# Fitting a nanobody to a KTSC domain

This site on a KTSC domain-containing protein from Paraburkholderia poses a mixed chemical problem. A binder must cover aromatic rings, accommodate positively charged lysine and arginine side chains, and satisfy the backbone of a strand edge.

Target sequence: METNHITLDSVESSQIGAIGHDPLTNTLAMQFKAKKDAPVYHYANVDAAMFEALKTAESVGKHFATHIKAFPQKYPCTRIPAPEVEV

Starting nanobody: QVQLQESGGGSVQAGGSLKLSCAASGRIFFLDSIGWFRQAPGQDREFVATIMPEDFIVYADSVKGRFTISRDNAKNTGYLQMNSLKPEDTAVYYCAAEIEEVDRPGILTFYWGQGTQVTVSS

Structure prediction before any mutation:
Amino acid sequence: METNHITLDSVESSQIGAIGHDPLTNTLAMQFKAKKDAPVYHYANVDAAMFEALKTAESVGKHFATHIKAFPQKYPCTRIPAPEVEV
Amino acid sequence: QVQLQESGGGSVQAGGSLKLSCAASGRIFFLDSIGWFRQAPGQDREFVATIMPEDFIVYADSVKGRFTISRDNAKNTGYLQMNSLKPEDTAVYYCAAEIEEVDRPGILTFYWGQGTQVTVSS
Repeated sequence: METNHITLDSVESSQIGAIGHDPLTNTLAMQFKAKKDAPVYHYANVDAAMFEALKTAESVGKHFATHIKAFPQKYPCTRIPAPEVEV
Repeated sequence: QVQLQESGGGSVQAGGSLKLSCAASGRIFFLDSIGWFRQAPGQDREFVATIMPEDFIVYADSVKGRFTISRDNAKNTGYLQMNSLKPEDTAVYYCAAEIEEVDRPGILTFYWGQGTQVTVSS
């Protein structure tokens, strides 16, 4: 099973904690700002130009909501399960 | 197998208020987000508002300050309170939701409601 890890970098936003991108799969990775253990969300069909526009937006949160979240059929979402603790 | 049912539409005069509801039914594990879209005749469906995890709420600029989105997770229901309505708010309003179903963990499936008519007379 391939690792689907996307490196996340913190962003300045009241609502988004971190974003990342895999240009090989056109996948945006995002965490909402939360106290701890926030899940990671993957949005499909986000190309490098869209990711760069998001990363450099004046408001990352507003840009995400209005350009990506508002078009859920174009940018389908999955929530990445928390890793199970193997004992 | 999930269904979304809108209610609360109708006709009001300009300056009036309406409250829309969107009830989700089916084998729902988690209601991840609820949003509202609207479509006026001859126009594309446009974004109105969404409520996402961690109470992340975004409104379209055209409704900000007049509309309030909320939800009741115990009832799997979203709400859109529409105040200070204008004739340009006239449209069919659709709810939309991204839902994690009990038998598909981690997968969010997108659903539309059937639409409810809102008409605002001048």

All structures and binding effects here are computational estimates that only experiments could confirm. Residues are numbered sequentially along each chain, without an antibody numbering scheme.

Initially, the binder's CDR2 loop covered target Phe32 and Phe64, while CDR1 and CDR3 reached target Tyr41, Lys69 and Arg79. Each round altered the parent sequence, meaning the best design so far.

## 1. Phe110→Pro

With Phe110→Pro in CDR3, computed binding went up. Proline rested against target Pro72, as phenylalanine had. Elsewhere, binder Leu108 gained a backbone hydrogen bond with target Cys77, and target Arg79 traded its salt bridge with binder Asp32 for contact with binder Phe30. Proline's restricted backbone may have steadied the loop beside the target strand. The substitution was kept.

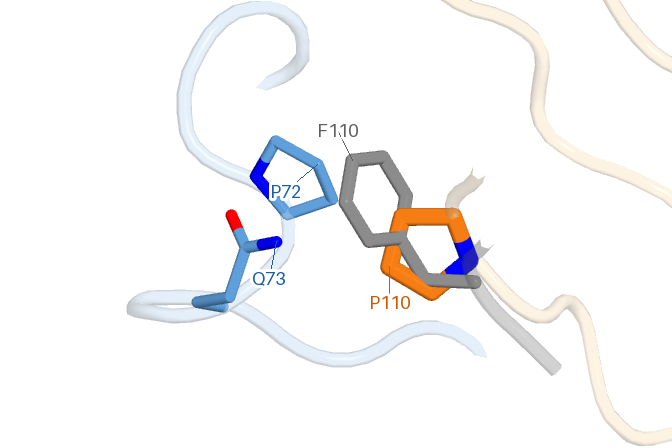
Phe110→Pro beside target Pro72 and Gln73, with the old side chain gray, the new one orange and target residues blue. Dashes in these pictures mark polar contacts in a single prediction; the text follows the consensus of the predictions, so the two can differ.

## 2. Asp32→Phe/Glu54→Tyr

Asp32→Phe/Glu54→Tyr gave a better predicted binder. In CDR1, position 32 gave up a hydrogen bond to target Tyr41 and a salt bridge with target Lys69, and its new ring lay against target Phe32 and Tyr41. In CDR2, Tyr54 kept contact with target Ala34 and also reached target Phe32. Rings probably suited this aromatic patch better than carboxylates, though neither change could be credited alone. Both were carried forward.

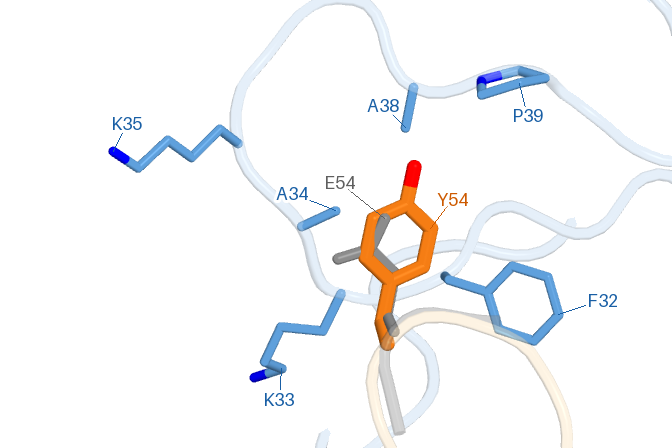
Glu54→Tyr near target Phe32, Lys33, Ala34 and Lys35.

## 3. Pro105→Arg

After Pro105→Arg in CDR3, predicted affinity rose. Proline had made no lasting target contact, and arginine merely brought its positive charge near target Arg79, which would ordinarily be repulsive. The contacts did not explain the gain. Arg105 joined the parent sequence.

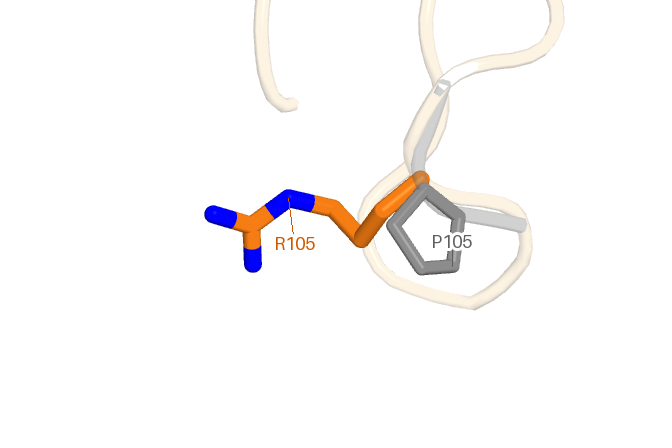
Pro105→Arg, with no target residue near enough to draw.

## 4. Thr50→Ile/Glu100→Asp

Thr50→Ile/Glu100→Asp sent computed binding sharply down and was discarded. In CDR2, Ile50 pressed against target Lys69, which lost its hydrogen bond to binder Ser33. In CDR3, aspartate, a methylene shorter than glutamate, no longer formed the salt bridge with target Arg79. Either polar loss could have been responsible.

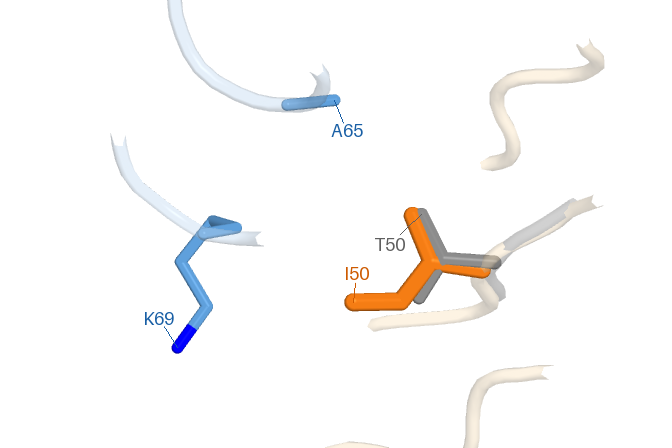
Thr50→Ile beside target Ala65 and Lys69.

## 5. Val58→Tyr/Leu108→Ala

Val58→Tyr/Leu108→Ala made a much poorer predicted binder and was dropped. In CDR2, Tyr58 spread along the target helix, adding Gly61 and Thr66 to valine's contacts. In CDR3, Ala108 retained the backbone hydrogen bond with target Cys77 but fell short of target Tyr41. Lost hydrophobic cover may have been the cost, or tyrosine may have fitted the helix badly.

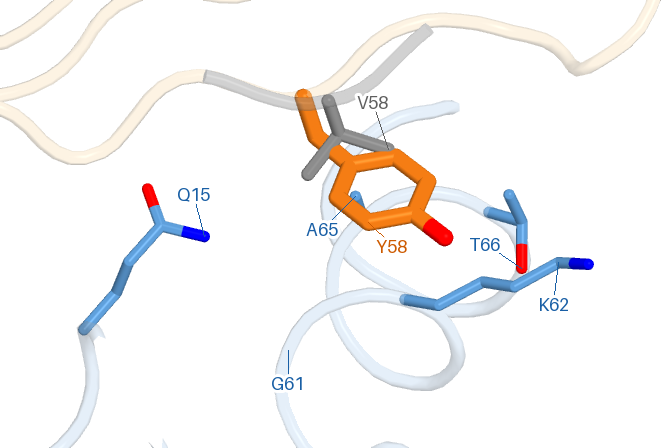
Val58→Tyr against target Gly61, Lys62, Ala65 and Thr66.

## 6. Tyr54→Gln

With Tyr54→Gln, predicted affinity was lower. Tyrosine had lain against target Phe32 and Ala34, whereas glutamine only grazed that stretch. This isolated change suggested that a broad ring covered the patch better than a flexible amide. Tyrosine stayed.

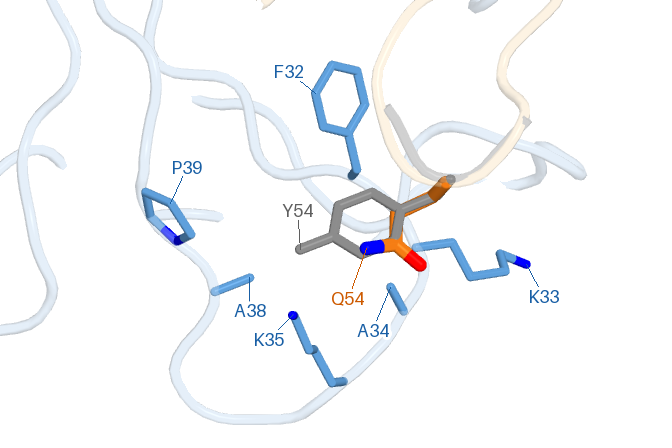
Tyr54→Gln near target Phe32, Lys33, Ala34 and Lys35.

## 7. Tyr59→Asp

Tyr59→Asp in CDR2 left computed binding essentially unchanged. Both side chains only skimmed target Lys62, so the new charge yielded no salt bridge. Binder Phe56 lost contact with target Phe64 without evident cost. The parent sequence was retained.

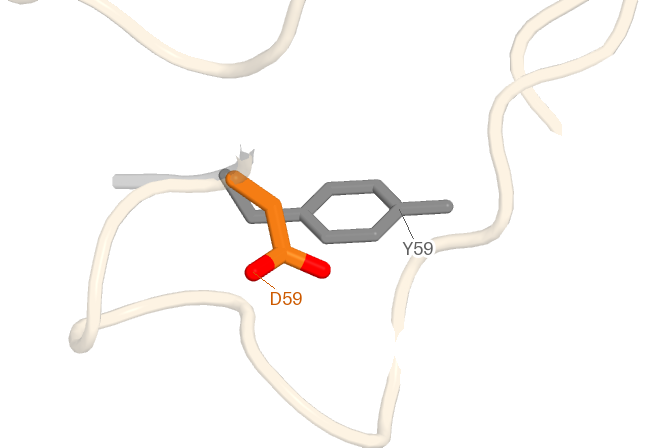
Tyr59→Asp, with no target residue close enough to show.

## 8. Ile107→Asp

Ile107→Asp in CDR3 made the design less likely to bind, by the model, and was not kept. Isoleucine had brushed target Cys77 and Thr78, while aspartate hydrogen-bonded to Thr78, and binder Arg105 no longer sat near target Arg79. These apparently helpful changes left the decline unexplained, although stripping water from a carboxylate can cost more than a hydrogen bond repays.

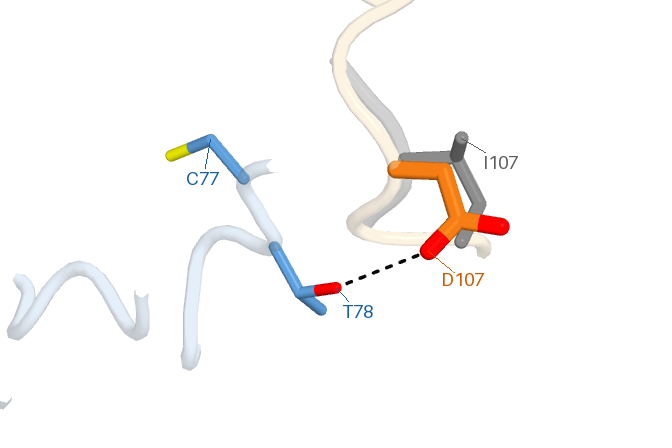
Ile107→Asp beside target Cys77 and Thr78.

## 9. Thr50→Gln/Glu98→Phe

For Thr50→Gln/Glu98→Phe, predicted affinity fell steeply. The binder could not be placed reliably on the target, so its new contacts were unknown. Phenylalanine could not reproduce the salt bridge from Glu98 in CDR3 to target Lys69, a plausible cause, but binder Gln50 may also have interfered. Neither was adopted.

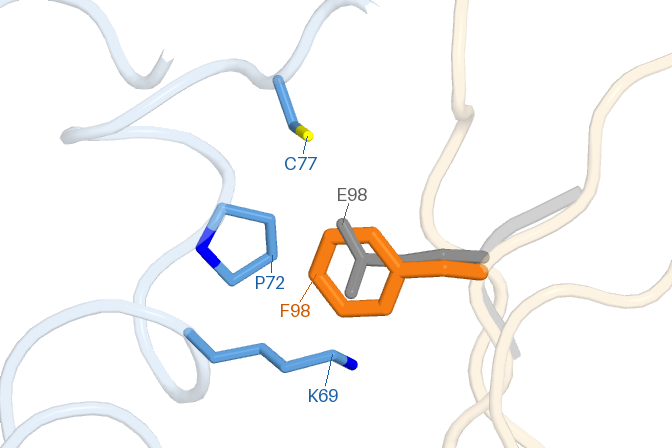
Glu98→Phe with target Lys69, Pro72 and Cys77.

## 10. Phe30→Pro/Tyr54→Phe

Phe30→Pro/Tyr54→Phe was a far poorer predicted binder and was set aside. Binder Phe54 preserved the contacts with target Phe32 and Ala34, and Pro30 lost only a glancing touch on target Tyr41. Such small differences did not account for the drop. Proline may have distorted CDR1, or tyrosine's hydroxyl may have mattered.

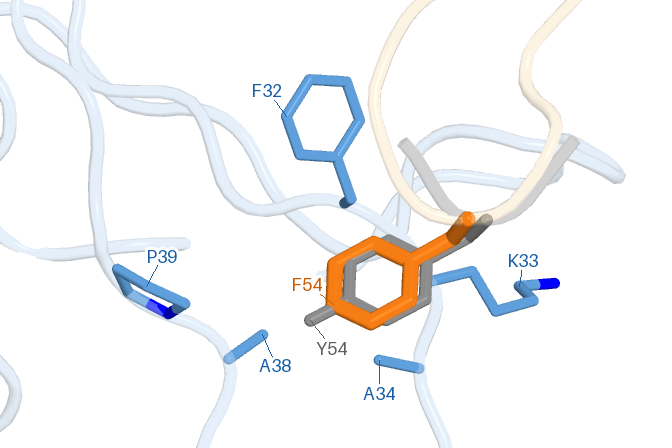
Tyr54→Phe near target Phe32, Lys33 and Ala34.

## 11. Met52→Val/Tyr54→Leu

With Met52→Val/Tyr54→Leu in CDR2, computed binding went down. Valine kept methionine's contacts with target Phe32 and Lys69. Leucine still met target Ala34, but neither it nor binder Pro53 now rested on target Phe32. Thinner cover of that ring was a plausible cause, and the pair was rejected.

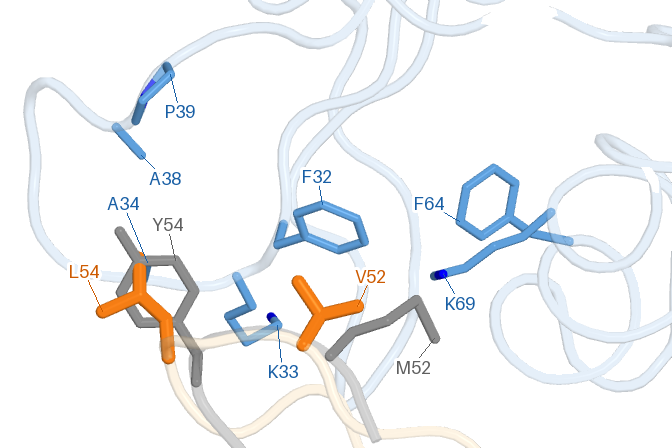
Met52→Val/Tyr54→Leu around target Phe32, Ala34, Phe64 and Lys69.

## 12. Thr50→Leu/Asp55→Trp

Thr50→Leu/Asp55→Trp in CDR2 lowered predicted affinity greatly and was discarded. Tryptophan, like aspartate, scarcely reached target Gln15. Binder Leu50 leaned on target Lys69, whose hydrogen bond to binder Ser33 vanished, as in round 4. Binder Phe32 and Pro53 also lost contact with target Phe32. The repetition suggested crowding from position 50, although that position had not been changed alone.

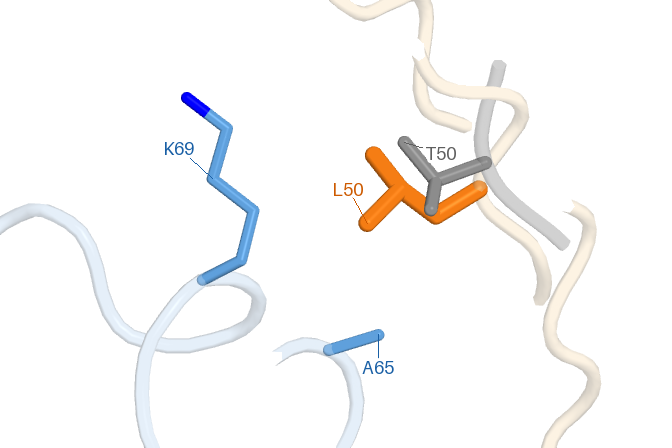
Thr50→Leu beside target Ala65 and Lys69.

## 13. Phe29→Glu/Ser33→Gln

Phe29→Glu/Ser33→Gln in CDR1 left the design much less likely to bind, by the model. Binder Glu29 lost phenylalanine's faint contact with target Arg79 despite its complementary charge. Binder Gln33 lay against target Lys69 without serine's hydrogen bond, perhaps because it was too long to align there. Both were dropped.

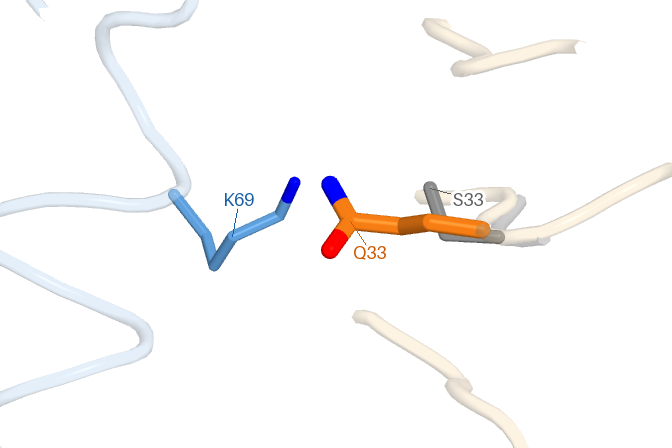
Ser33→Gln next to target Lys69.

## 14. Phe56→Leu

After Phe56→Leu in CDR2, computed binding went far down. Leucine still touched target Gln15, Ile16 and Phe32 but missed Gly61 and Phe64 on the target helix. A new hydrogen bond from binder Thr50 to target Lys69 did not compensate. Because losing the Phe64 contact had been tolerated in round 7, the ring's overall filling of this space probably mattered most. Phenylalanine remained.

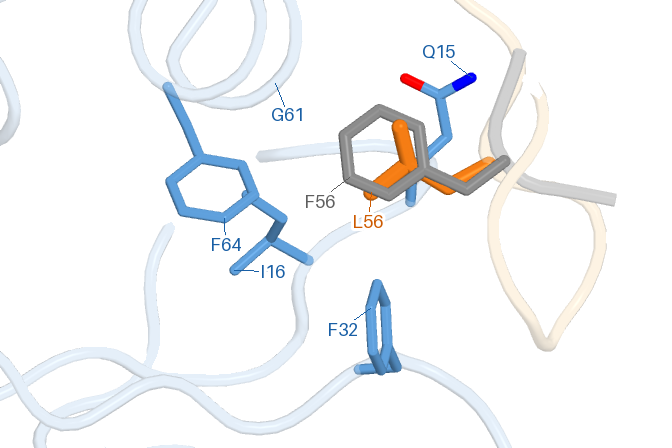
Phe56→Leu among target Gln15, Ile16, Phe32, Gly61 and Phe64.

## 15. Phe32→Thr

Phe32→Thr in CDR1 produced a poorer predicted binder and was not kept. Threonine held on to target Tyr41 but lost target Phe32. This supported the inference that the binder's ring helped by spanning both aromatic residues.

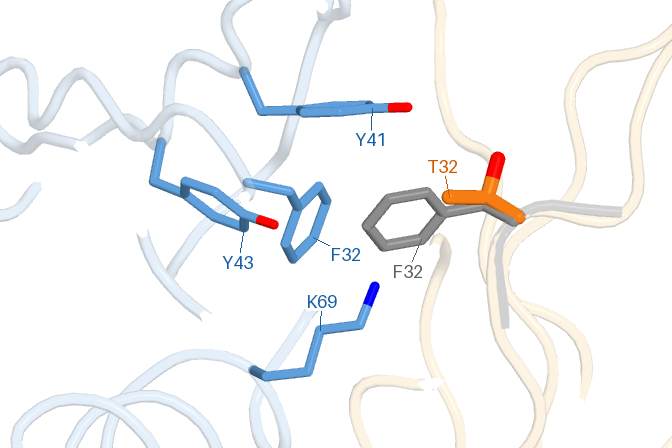
Binder Phe32→Thr facing target Phe32, Tyr41, Tyr43 and Lys69.

## 16. Phe32→Trp

With Phe32→Trp in the binder, predicted affinity fell. Tryptophan kept both aromatic partners, reached target Lys69 and hydrogen-bonded to target Tyr41. The richer contacts did not explain the result, though the larger ring may have strained the fit. The parent sequence stood.

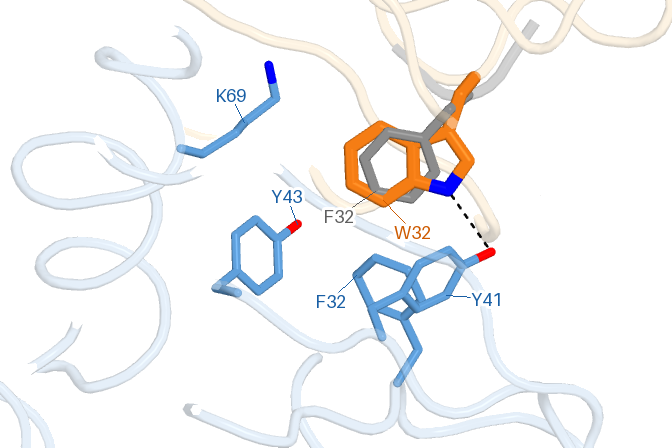
Binder Phe32→Trp facing target Phe32, Tyr41, Tyr43 and Lys69.

## 17. Gly106→Val

Gly106→Val in CDR3 brought computed binding down and was rejected. Valine retained the backbone hydrogen bond with target Arg79 and added packing against target Thr78 and Arg79. Since those contacts offered no explanation, the loop may have needed backbone angles that come more easily to glycine.

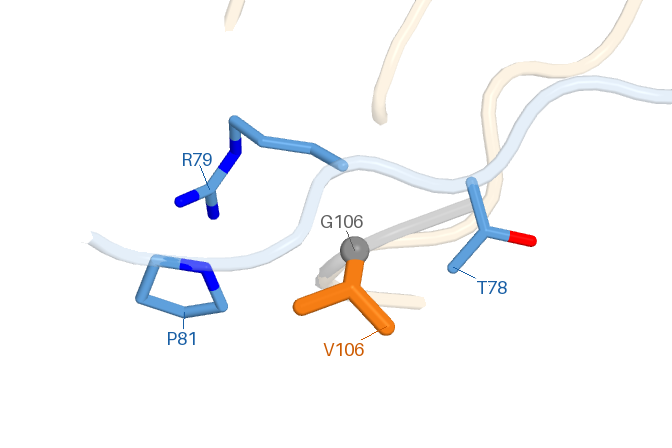
Gly106→Val alongside target Thr78, Arg79 and Pro81.

## What this target wants from a binder

The best design emerged from round 3 and carried Asp32→Phe/Glu54→Tyr/Pro105→Arg/Phe110→Pro. Its predicted affinity was far higher than the starting nanobody's, and its interface was modelled with confidence.

Final sequence: QVQLQESGGGSVQAGGSLKLSCAASGRIFFLFSIGWFRQAPGQDREFVATIMPYDFIVYADSVKGRFTISRDNAKNTGYLQMNSLKPEDTAVYYCAAEIEEVDRRGILTPYWGQGTQVTVSS

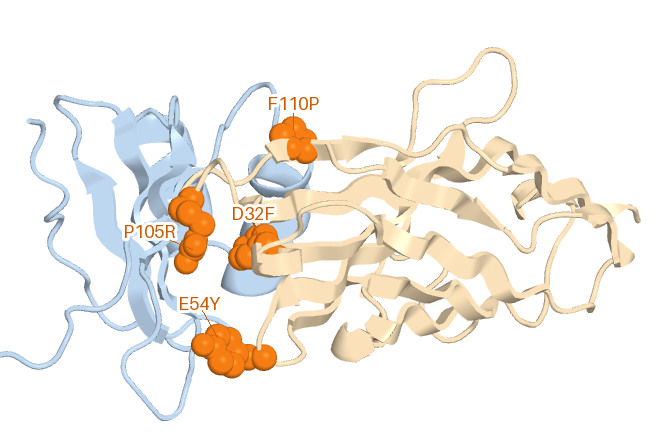
The final complex, with the target pale blue, the binder pale orange and side chains changed from the start as orange spheres.

The predictions favor aromatic cover around target Phe32, supplied by binder Phe32, Tyr54 and especially Phe56. Beside target Lys69, they favor keeping the binder's small, polar Ser33 and Thr50 and its acidic Glu98, with Glu100 long enough to reach target Arg79. Those polar preferences rest on paired substitutions, as does the case for a hydrophobic Leu108 over target Tyr41. Elsewhere in CDR3, they favor a flexible Gly106, a rigid Pro110 and, for unclear reasons, Arg105.

The predictions argue against shrinking the key rings, enlarging binder position 32 to tryptophan, crowding target Lys69 or placing aspartate at binder position 107. Extra contacts alone were a poor guide to computed binding.